Engineer: The target is a nuclear transport factor 2 family protein from Gammaproteobacteria, possibly a single domain: MDESHCRHLIEHYLQAYNRFDIDAMLAVLAHNVRFENHSGGQLTMVTEGIDAFGELARQSAPLFREREQRLLELIFKDGVVLASIGWRGVFAQDIPDGPGAGTELALQGHSEFAFEDGRIVRIVDRS

The starting binder is a nanobody: QLQLVESGGGLVQAGGSLRLSCTASGFAFLMGWFRQGPGKEREFVASINSGGGKTNYADSVKGRFTISRDNAKNTLYLQMNSLKSEDTAVYYCAAGGFGPYSSYDKKSDYAYWGKGTRVTVSS

Predicted starting complex, target first:
């Protein structure tokens, strides 16, 4: 799969994320997609398969009234794509002893995307 | 709306053990325990993901506390051993998933919270 197609799949996925469109996010994923989240060198979340990923995505969405994964850079390397991401979210509700509704949180991170049969088969988020 | 109900708090002597439970009204991928001692902010204690194999602990409780869950019962547990007076707090069950790049040890990672159960450790 060429770089243009990989870029297209990633952009579709991120745009769907940004508009809270879970079905559109899933449409570009393989049935056996693996998702990992790593923070500070620790694996903090893993899902296996499109059903588990979809459920995670649905449970995560209500935290925010606005969210964005902004694509900063892509590096193509032997069928894998490394994306630099600026992430932001605006809280939908007050967090106990924490930020109030309407407060913005911003983070930088990196996402690794792997592909199989014209679909995203692995997403690894690192921050 | 996911509802969380803690139980198992009480008075215990230093060096003793206590097991907390939290029953959720439905499934959650991420569950955790926080606590709030007198005059302090609510602080992270432990978290566990839906597979039960990925756990995270605050340094102050590592080796003494064990988090676990029973997904069939939607129930979260905290086994607290070798209790110290500084473990005195209201313990809160928390649930919900946060999206990419979450450390899963911050209050902002959790959408749903219980009302808490009080643990008092006496000398």
């Amino acid at each position: 799969m060429d770089e243009s197609h990989c870029r297209h799949l990633i952009e579709h996925y991120l745009q769907a994320y940004n508009r809270f469109d879970i079905d559109a996010m899933l449409a570009v994923l393989a049935h056996n997609v693996r998702f990992e989240n790593h923070s500070g060198g620790q694996l903090t979340m893993v899902t296996e398969g499109i059903d588990a990923f979809g459920e995670l995505a649905r449970q995560s969405a209500p935290l925010f009234r606005e969210r964005e994964q902004r694509l900063l850079e892509l590096i193509f390397k032997d069928g894998v794509v490394l994306a630099s991401i600026g992430w932001r979210g605006v809280f939908a509700q007050d967090i106990p002893d924490g930020p109030g509704a309407g407060t913005e949180l911003a983070l930088q991170g990196h996402s690794e995307f792997a592909f199989e049969d014209g679909r995203i088969v692995r997403i690894v988020d690192r921050s | 709306q996911l509802q969380l109900v803690e139980s198992g708090g009480g008075l215990v002597q230093a060096g003793g053990s206590l097991r907390l439970s939290c029953t959720a009204s439905g499934f959650a991928f991420l569950m955790g325990w926080f606590r709030q001692g007198p005059g302090k902010e609510r602080e992270f204690v432990a978290s566990i993901n839906s597979g039960g194999g990925k756990t995270n602990y605050a340094d102050s409780v590592k080796g003494r506390f064990t988090i676990s869950r029973d997904n069939a019962k939607n129930t979260l547990y905290l086994q607290m051993n070798s209790l110290k007076s500084e473990d005195t707090a209201v313990y809160y069950c928390a649930a919900g998933g946060f999206g990419p790049y979450s450390s899963y040890d911050k209050k902002s990672d959790y959408a749903y919270w219980g009302k808490g159960t009080r643990v008092t450790v006496s000398s």

How does it sit?

Analyst: All structures and binding effects here are computed, so they are plausible estimates rather than measurements. Numbering runs sequentially along each chain, without an antibody scheme.

Binder Tyr101 lies against the target's strands, around Ile85, Trp87 and Ser111. Binder Phe29 rests on target Thr47 and the helix carrying Ala52, Glu55, Leu56 and Gln59. The target loop at Pro96 and Asp97 meets binder Gln36, Arg42, Lys107 and Trp113. This is our first working design, and each mutant is compared with the best so far.

Engineer: Is the p.Ala28Tyr + p.Tyr110Phe nanobody predicted to be the better binder?

Analyst: No, it is predicted comparable, so the working design stays. Binder residue 28 only grazes target Gln59, and residue 110 only grazes target Leu63 and Ile95, before and after. Both probably sit too far out for these changes to matter.

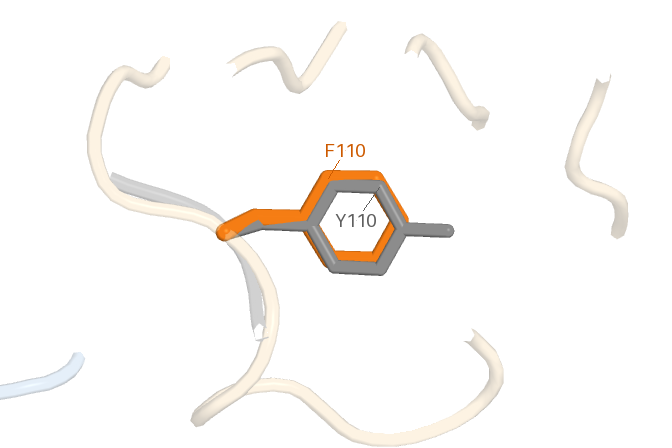
Close-up of p.Tyr110Phe, with the old side chain gray and the new one orange; target residues, blue elsewhere, are too distant to be drawn. In every panel, a dashed line is a polar contact in that particular model; the text goes by what most predictions agree on, which may be fewer bonds.

Engineer: Would p.Lys54Ser + p.Lys107Arg tighten or loosen the grip on the target?

Analyst: Tighten it, by prediction, and this becomes the working design. Binder Lys54 hardly reaches target Leu43, whereas Ser54 sits against it and hydrogen-bonds to its backbone. Binder Asn49 and Ser50 gain bonds to the target backbone at Leu43 and Val46, suggesting that the shorter side chain allows a closer approach. Binder Arg107 keeps lysine's bond to the target backbone at Asp97, but not Pro96. Neither change can be credited alone.

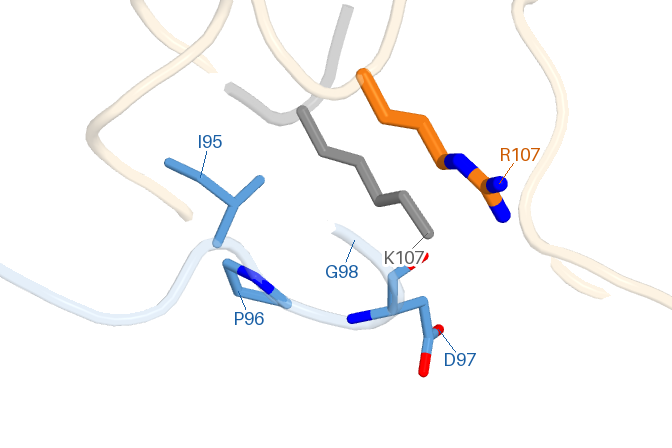
The p.Lys107Arg change beside target Ile95, Pro96, Asp97 and Gly98.

Engineer: True or false: relative to the working design, p.Tyr101Met + p.Tyr104Asn would favor binding.

Analyst: False; predicted binding is far worse, with no reliable placement of the nanobody. Binder Tyr101 covers a broad strand surface and hydrogen-bonds to target Ser111, while binder Tyr104 leans on target Gln42 and Thr44. Removing both rings probably sacrifices that fit.

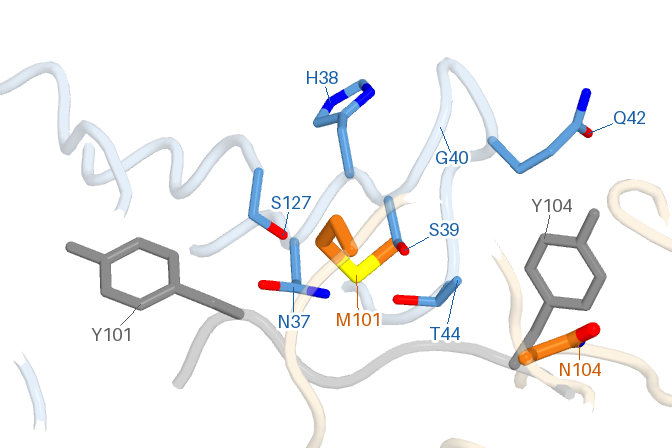
The p.Tyr101Met + p.Tyr104Asn changes, laid onto the earlier pose, near target Asn37, Gln42, Thr44 and Ser127.

Engineer: Is p.Gly99Tyr + p.Pro100Trp expected to bind better?

Analyst: No, it is expected to bind far worse. Binder Tyr99 presses against target Leu63, Phe64, Trp87 and Leu105, where glycine makes little contact. Binder Trp100 gives up proline's contact with target Tyr17 but hydrogen-bonds to Asp125. Meanwhile, binder Asn49 loses target Leu43 and Thr44. Glycine and proline may set a loop shape that is worth more than the added contacts.

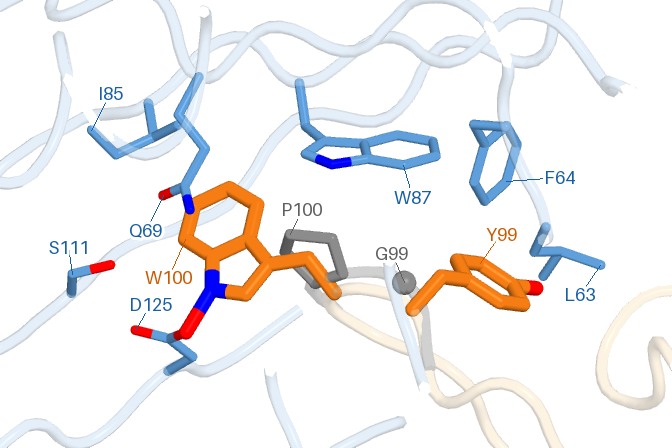
The p.Gly99Tyr + p.Pro100Trp changes among target Leu63, Phe64, Gln69, Trp87 and Asp125.

Engineer: Would p.Tyr110Ile + p.Ala111Trp strengthen or weaken the hold?

Analyst: Weaken it greatly, in the prediction, and no dependable complex emerges. Binder Tyr110 only brushes target Ile95, but binder Ala111 sits directly against target Leu63. A space that suits a methyl group may not accept tryptophan.

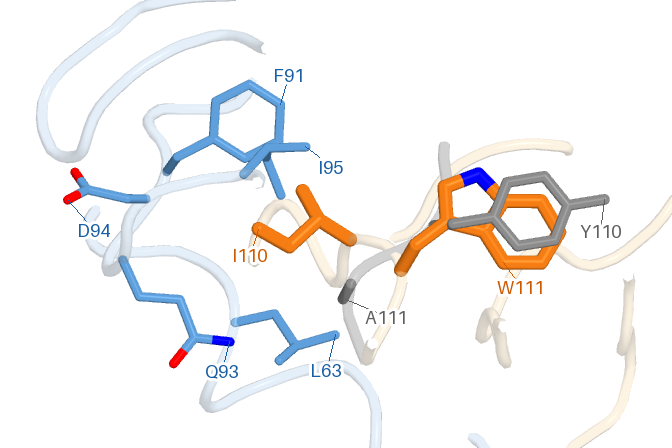
The p.Tyr110Ile + p.Ala111Trp changes, laid onto the earlier pose, near target Leu63, Phe91 and Ile95.

Engineer: True or false: p.Tyr101His + p.Tyr104Phe would help binding.

Analyst: False; it is predicted to hurt badly. Binder His101 contacts target Phe64 and Leu105, abandoning tyrosine's bonds to target Asn37, Ser111 and Ser127. Binder Phe104 keeps target Thr44 and trades Gln42 for Met45. The smaller, more polar histidine may be unable to fill tyrosine's site.

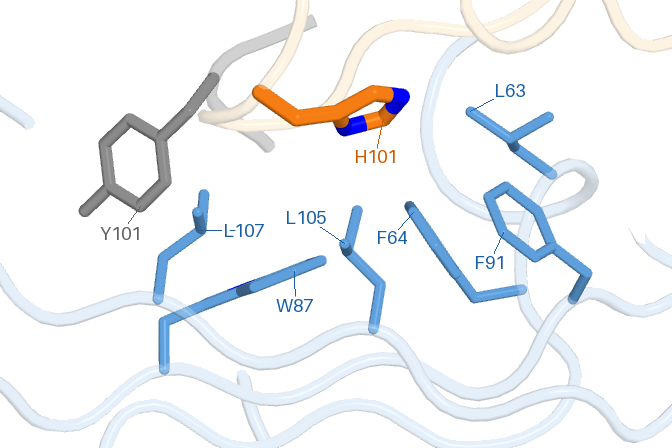
The p.Tyr101His change, with the old binder laid onto the new pose, near target Phe64, Trp87 and Leu105.

Engineer: Is p.Ser50Glu + p.Phe98His predicted to be the better binder?

Analyst: Yes, predicted better, and both changes join the working design. Binder Phe98 lies along the target helix at Leu56, Gln59, Ser60 and Leu63. His98 instead meets target Asn37, Thr44 and Met45 on the strands, hydrogen-bonding to Thr44. A polar ring plausibly suits that partly polar patch. Binder Glu50 loses serine's bond to the target's Val46 backbone and finds no lasting partner, so its contribution is unclear.

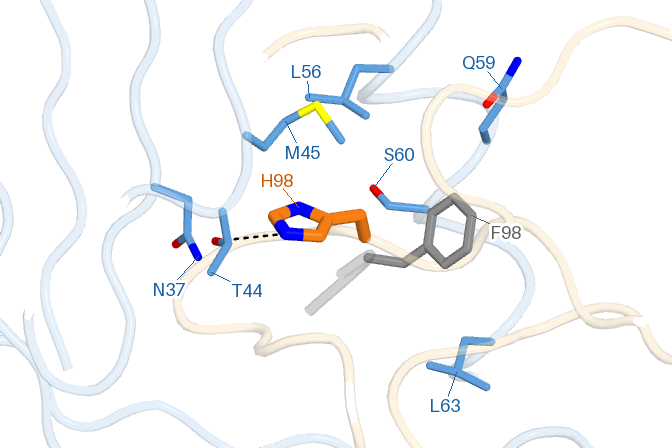
The p.Phe98His change with target Asn37, Thr44, Met45, Leu56, Gln59, Ser60 and Leu63.

Engineer: Would p.Asn56Val + p.Tyr112Asn tighten or loosen the grip?

Analyst: Loosen it sharply, as modelled, leaving the nanobody's position uncertain. Valine's side chain cannot replace binder Asn56's hydrogen bond to target Gln42. Binder Tyr112 merely skims target Gln59 and Pro62, however, so the contacts hardly explain so large a drop.

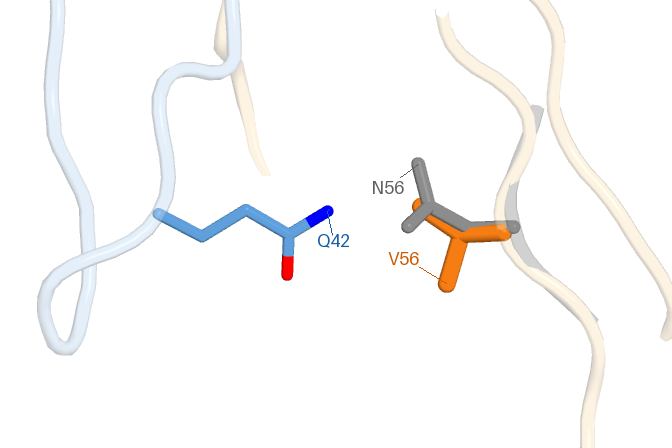
The p.Asn56Val change, laid onto the earlier pose, beside target Gln42.

Engineer: True or false: p.Leu30Lys + p.His98Tyr would favor binding.

Analyst: False; computed binding is far poorer, without a convincing arrangement. Tyrosine may be too long to reproduce binder His98's bond to target Thr44. Binder Leu30 lightly touches target Met45, so lysine could also bring a charge near that nonpolar side chain.

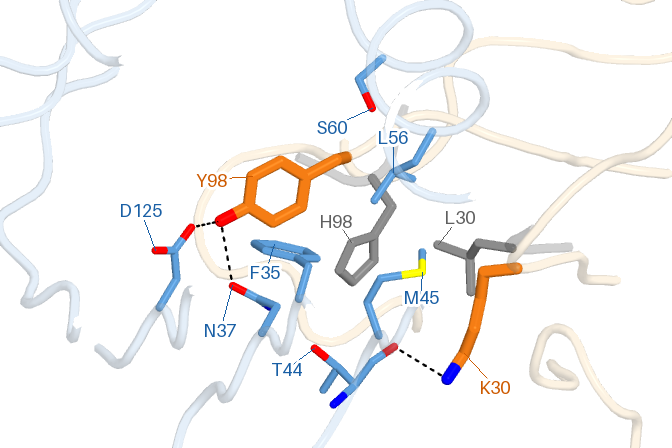
The p.Leu30Lys + p.His98Tyr changes near target Asn37, Thr44, Met45 and Leu56.

Engineer: Is p.His98Ile + p.Tyr101His expected to improve on the working design?

Analyst: No, it is predicted far worse. Binder Ile98 still meets target Asn37 and Met45 but loses the bond to Thr44. Binder His101 touches target Phe64 and Trp87, losing most of tyrosine's network. That happens in both His101 mutants, which points toward this change without isolating it.

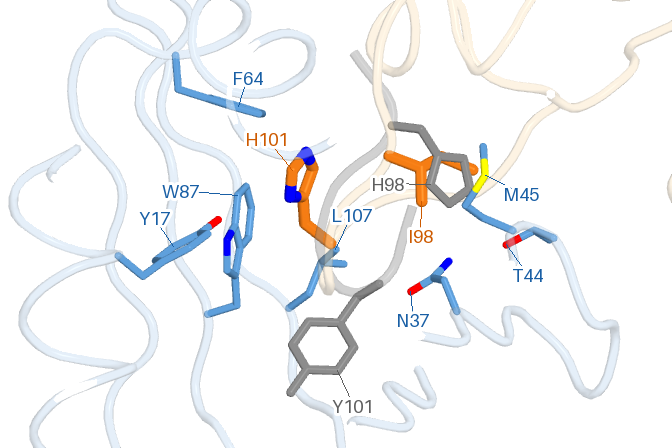
The p.His98Ile + p.Tyr101His changes among target Asn37, Thr44, Met45, Phe64 and Trp87.

Engineer: Would p.Pro100Thr + p.Ser102Asp make the hold firmer or weaker?

Analyst: Much weaker, by prediction, with no trustworthy binding position. Binder Pro100 nestles against target Tyr17 and Gln69, and binder Ser102 bonds through its backbone to target Asn37. Threonine may relax the loop, while aspartate adds a charge that could be costly to bury.

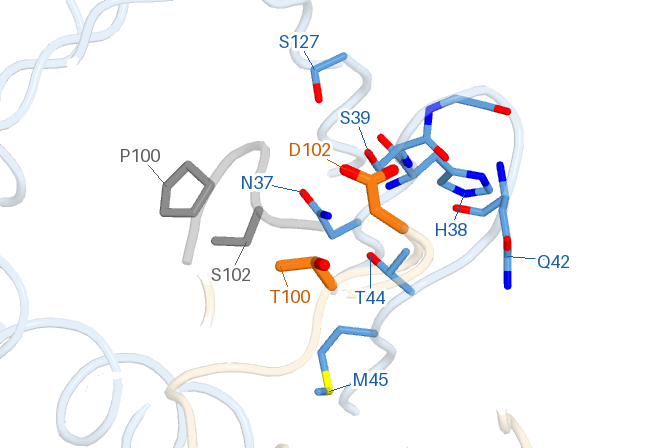
The p.Pro100Thr + p.Ser102Asp changes, laid onto the earlier pose, near target Asn37, Ser39, Thr44 and Ser127.

Engineer: True or false: p.Pro100Lys + p.Arg107Tyr would promote binding.

Analyst: False; it is expected to disfavor binding strongly, and the complex is unresolved. Lysine replaces the binder's compact Pro100 with a long, charged chain. In the working design, binder Arg107 hydrogen-bonds to the target backbone at both Pro96 and Asp97, which tyrosine's single hydroxyl probably cannot match.

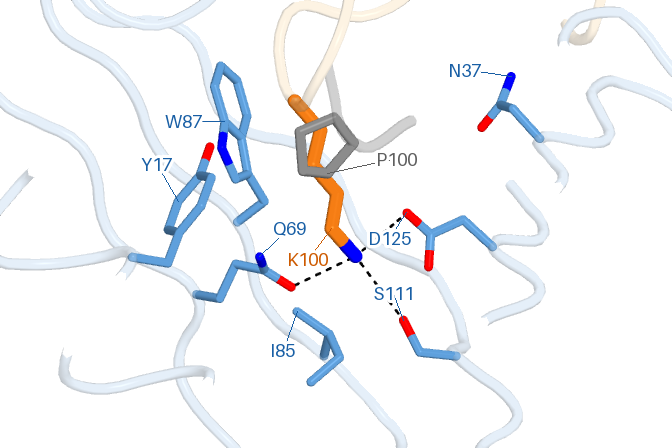
The p.Pro100Lys change near target Tyr17, Gln69, Trp87 and Asp125.

Engineer: Is p.Gly52Met + p.Gly97Thr predicted to bind better?

Analyst: No, predicted far worse, with no clear way to sit. Binder Gly52 has no stable target contact, and binder Gly97 just brushes target Gln59, Ser60 and Leu63. Lost contacts explain little. These loops may need backbone angles or clearance that glycine allows.

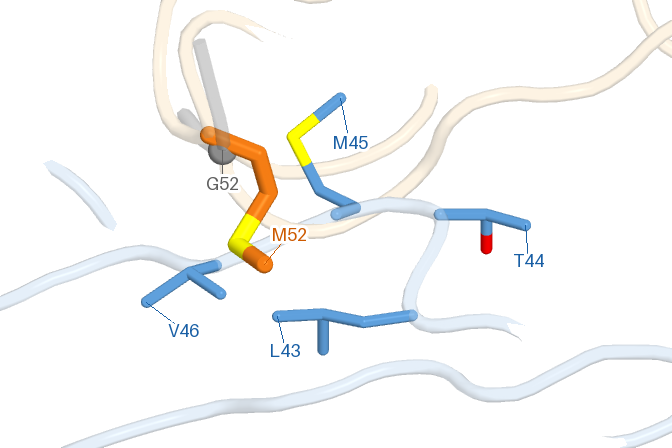
The p.Gly52Met change, laid onto the earlier pose, near target Leu43, Thr44, Met45 and Val46.

Engineer: Would p.Phe29Trp + p.Ser103Glu tighten or loosen the grip?

Analyst: Loosen it greatly, in the prediction, and no credible placement remains. Binder Phe29 already fits against target Met45, Thr47 and the neighboring helix, so a larger ring may crowd the site. Binder Ser103 scarcely reaches target Ser39, but glutamate's length and charge could also contribute.

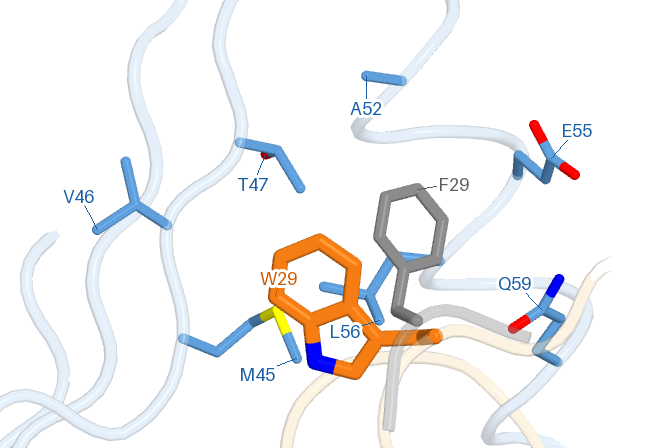
The p.Phe29Trp change, laid onto the earlier pose, near target Met45, Thr47, Leu56 and Gln59.

Engineer: True or false: p.Pro100Asp + p.Tyr112Met would favor binding.

Analyst: False; modelled binding is far worse, and its geometry is uncertain. Aspartate removes the binder's proline ring from target Tyr17 and Gln69, while methionine replaces a tyrosine at the interface's edge. Four chemically different replacements for Pro100 fare poorly, consistent with a need for its backbone constraint, though each comes with another change.

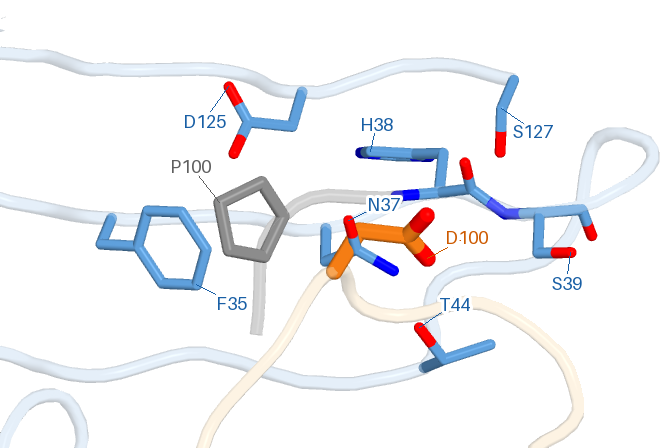
The p.Pro100Asp change, laid onto the earlier pose, near target Asn37, Asp125 and Ser127.

Engineer: Is p.Gly97Leu + p.Ser102Gln expected to be the stronger binder?

Analyst: No, it is predicted far weaker. Binder Leu97 makes fuller contact than glycine with target Gln59 and Leu63, and binder Gln102 retains the backbone bond to target Asn37. The contacts don't explain the loss, though loop strain is possible.

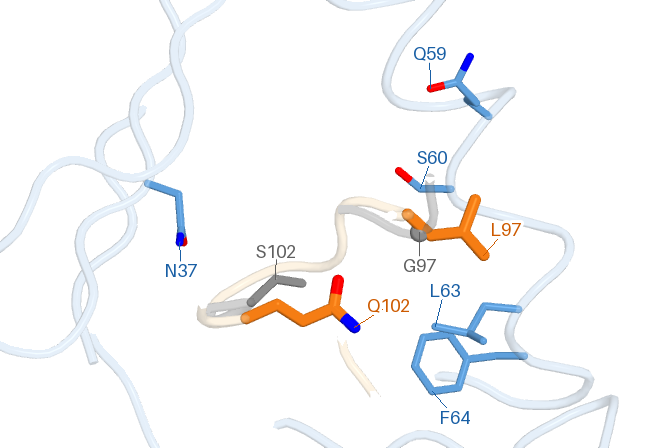
The p.Gly97Leu + p.Ser102Gln changes with target Asn37, Gln59 and Leu63.

Engineer: Would p.Asn49Arg + p.Ala111Ile strengthen or weaken the hold?

Analyst: Weaken it severely, as computed, with no settled complex. Binder Asn49 hydrogen-bonds to the target's Thr44 backbone, a distance arginine may overshoot. Isoleucine at binder position 111, like tryptophan earlier, may crowd target Leu63.

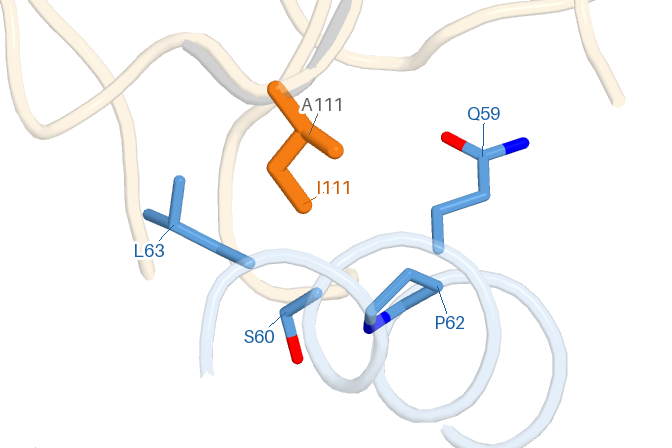
The p.Ala111Ile change, laid onto the earlier pose, near target Gln59, Pro62 and Leu63.

Engineer: Which design comes out best overall?

Analyst: The one carrying p.Ser50Glu + p.Lys54Ser + p.Phe98His + p.Lys107Arg: QLQLVESGGGLVQAGGSLRLSCTASGFAFLMGWFRQGPGKEREFVASINEGGGSTNYADSVKGRFTISRDNAKNTLYLQMNSLKSEDTAVYYCAAGGHGPYSSYDKRSDYAYWGKGTRVTVSS

It is predicted to bind far better than the start, with moderate confidence in the modelled interface.

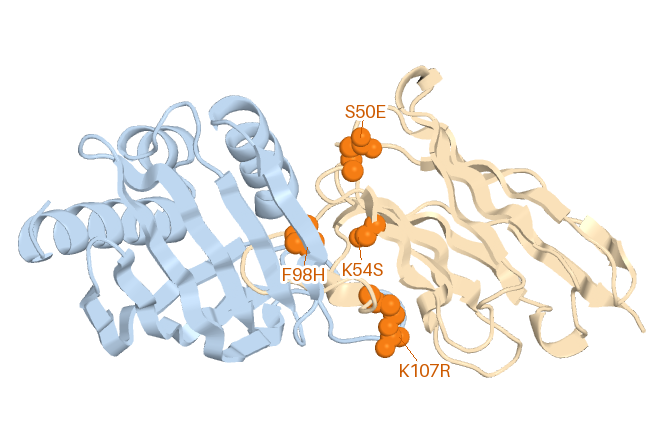
The whole final complex, with the target pale blue, the binder pale orange and side chains that differ from the start as orange spheres.

Engineer: What does this target want from a binder?

Analyst: The predictions favor tyrosine at binder position 101, spreading its ring over the target's strands and hydrogen-bonding to Ser111, and phenylalanine at binder position 29, against the target helix. Along the target strand from Gln42 to Met45, they favor hydrogen-bonding partners: binder Asn49, Asn56, His98 and Tyr104. The target loop at Pro96 and Asp97 takes hydrogen bonds from binder Arg107 and Gln36, with binder Trp113 against the proline.

They also favor compact binder residues: Ser54, Pro100, Ser102, Ala111 and the glycines at 97 and 99. They argue against adding bulk or charge there, replacing Tyr101, or removing the polar partners of the strand. Because the changes come in pairs, each preference is an inference, but extra contacts alone do not ensure better predicted binding.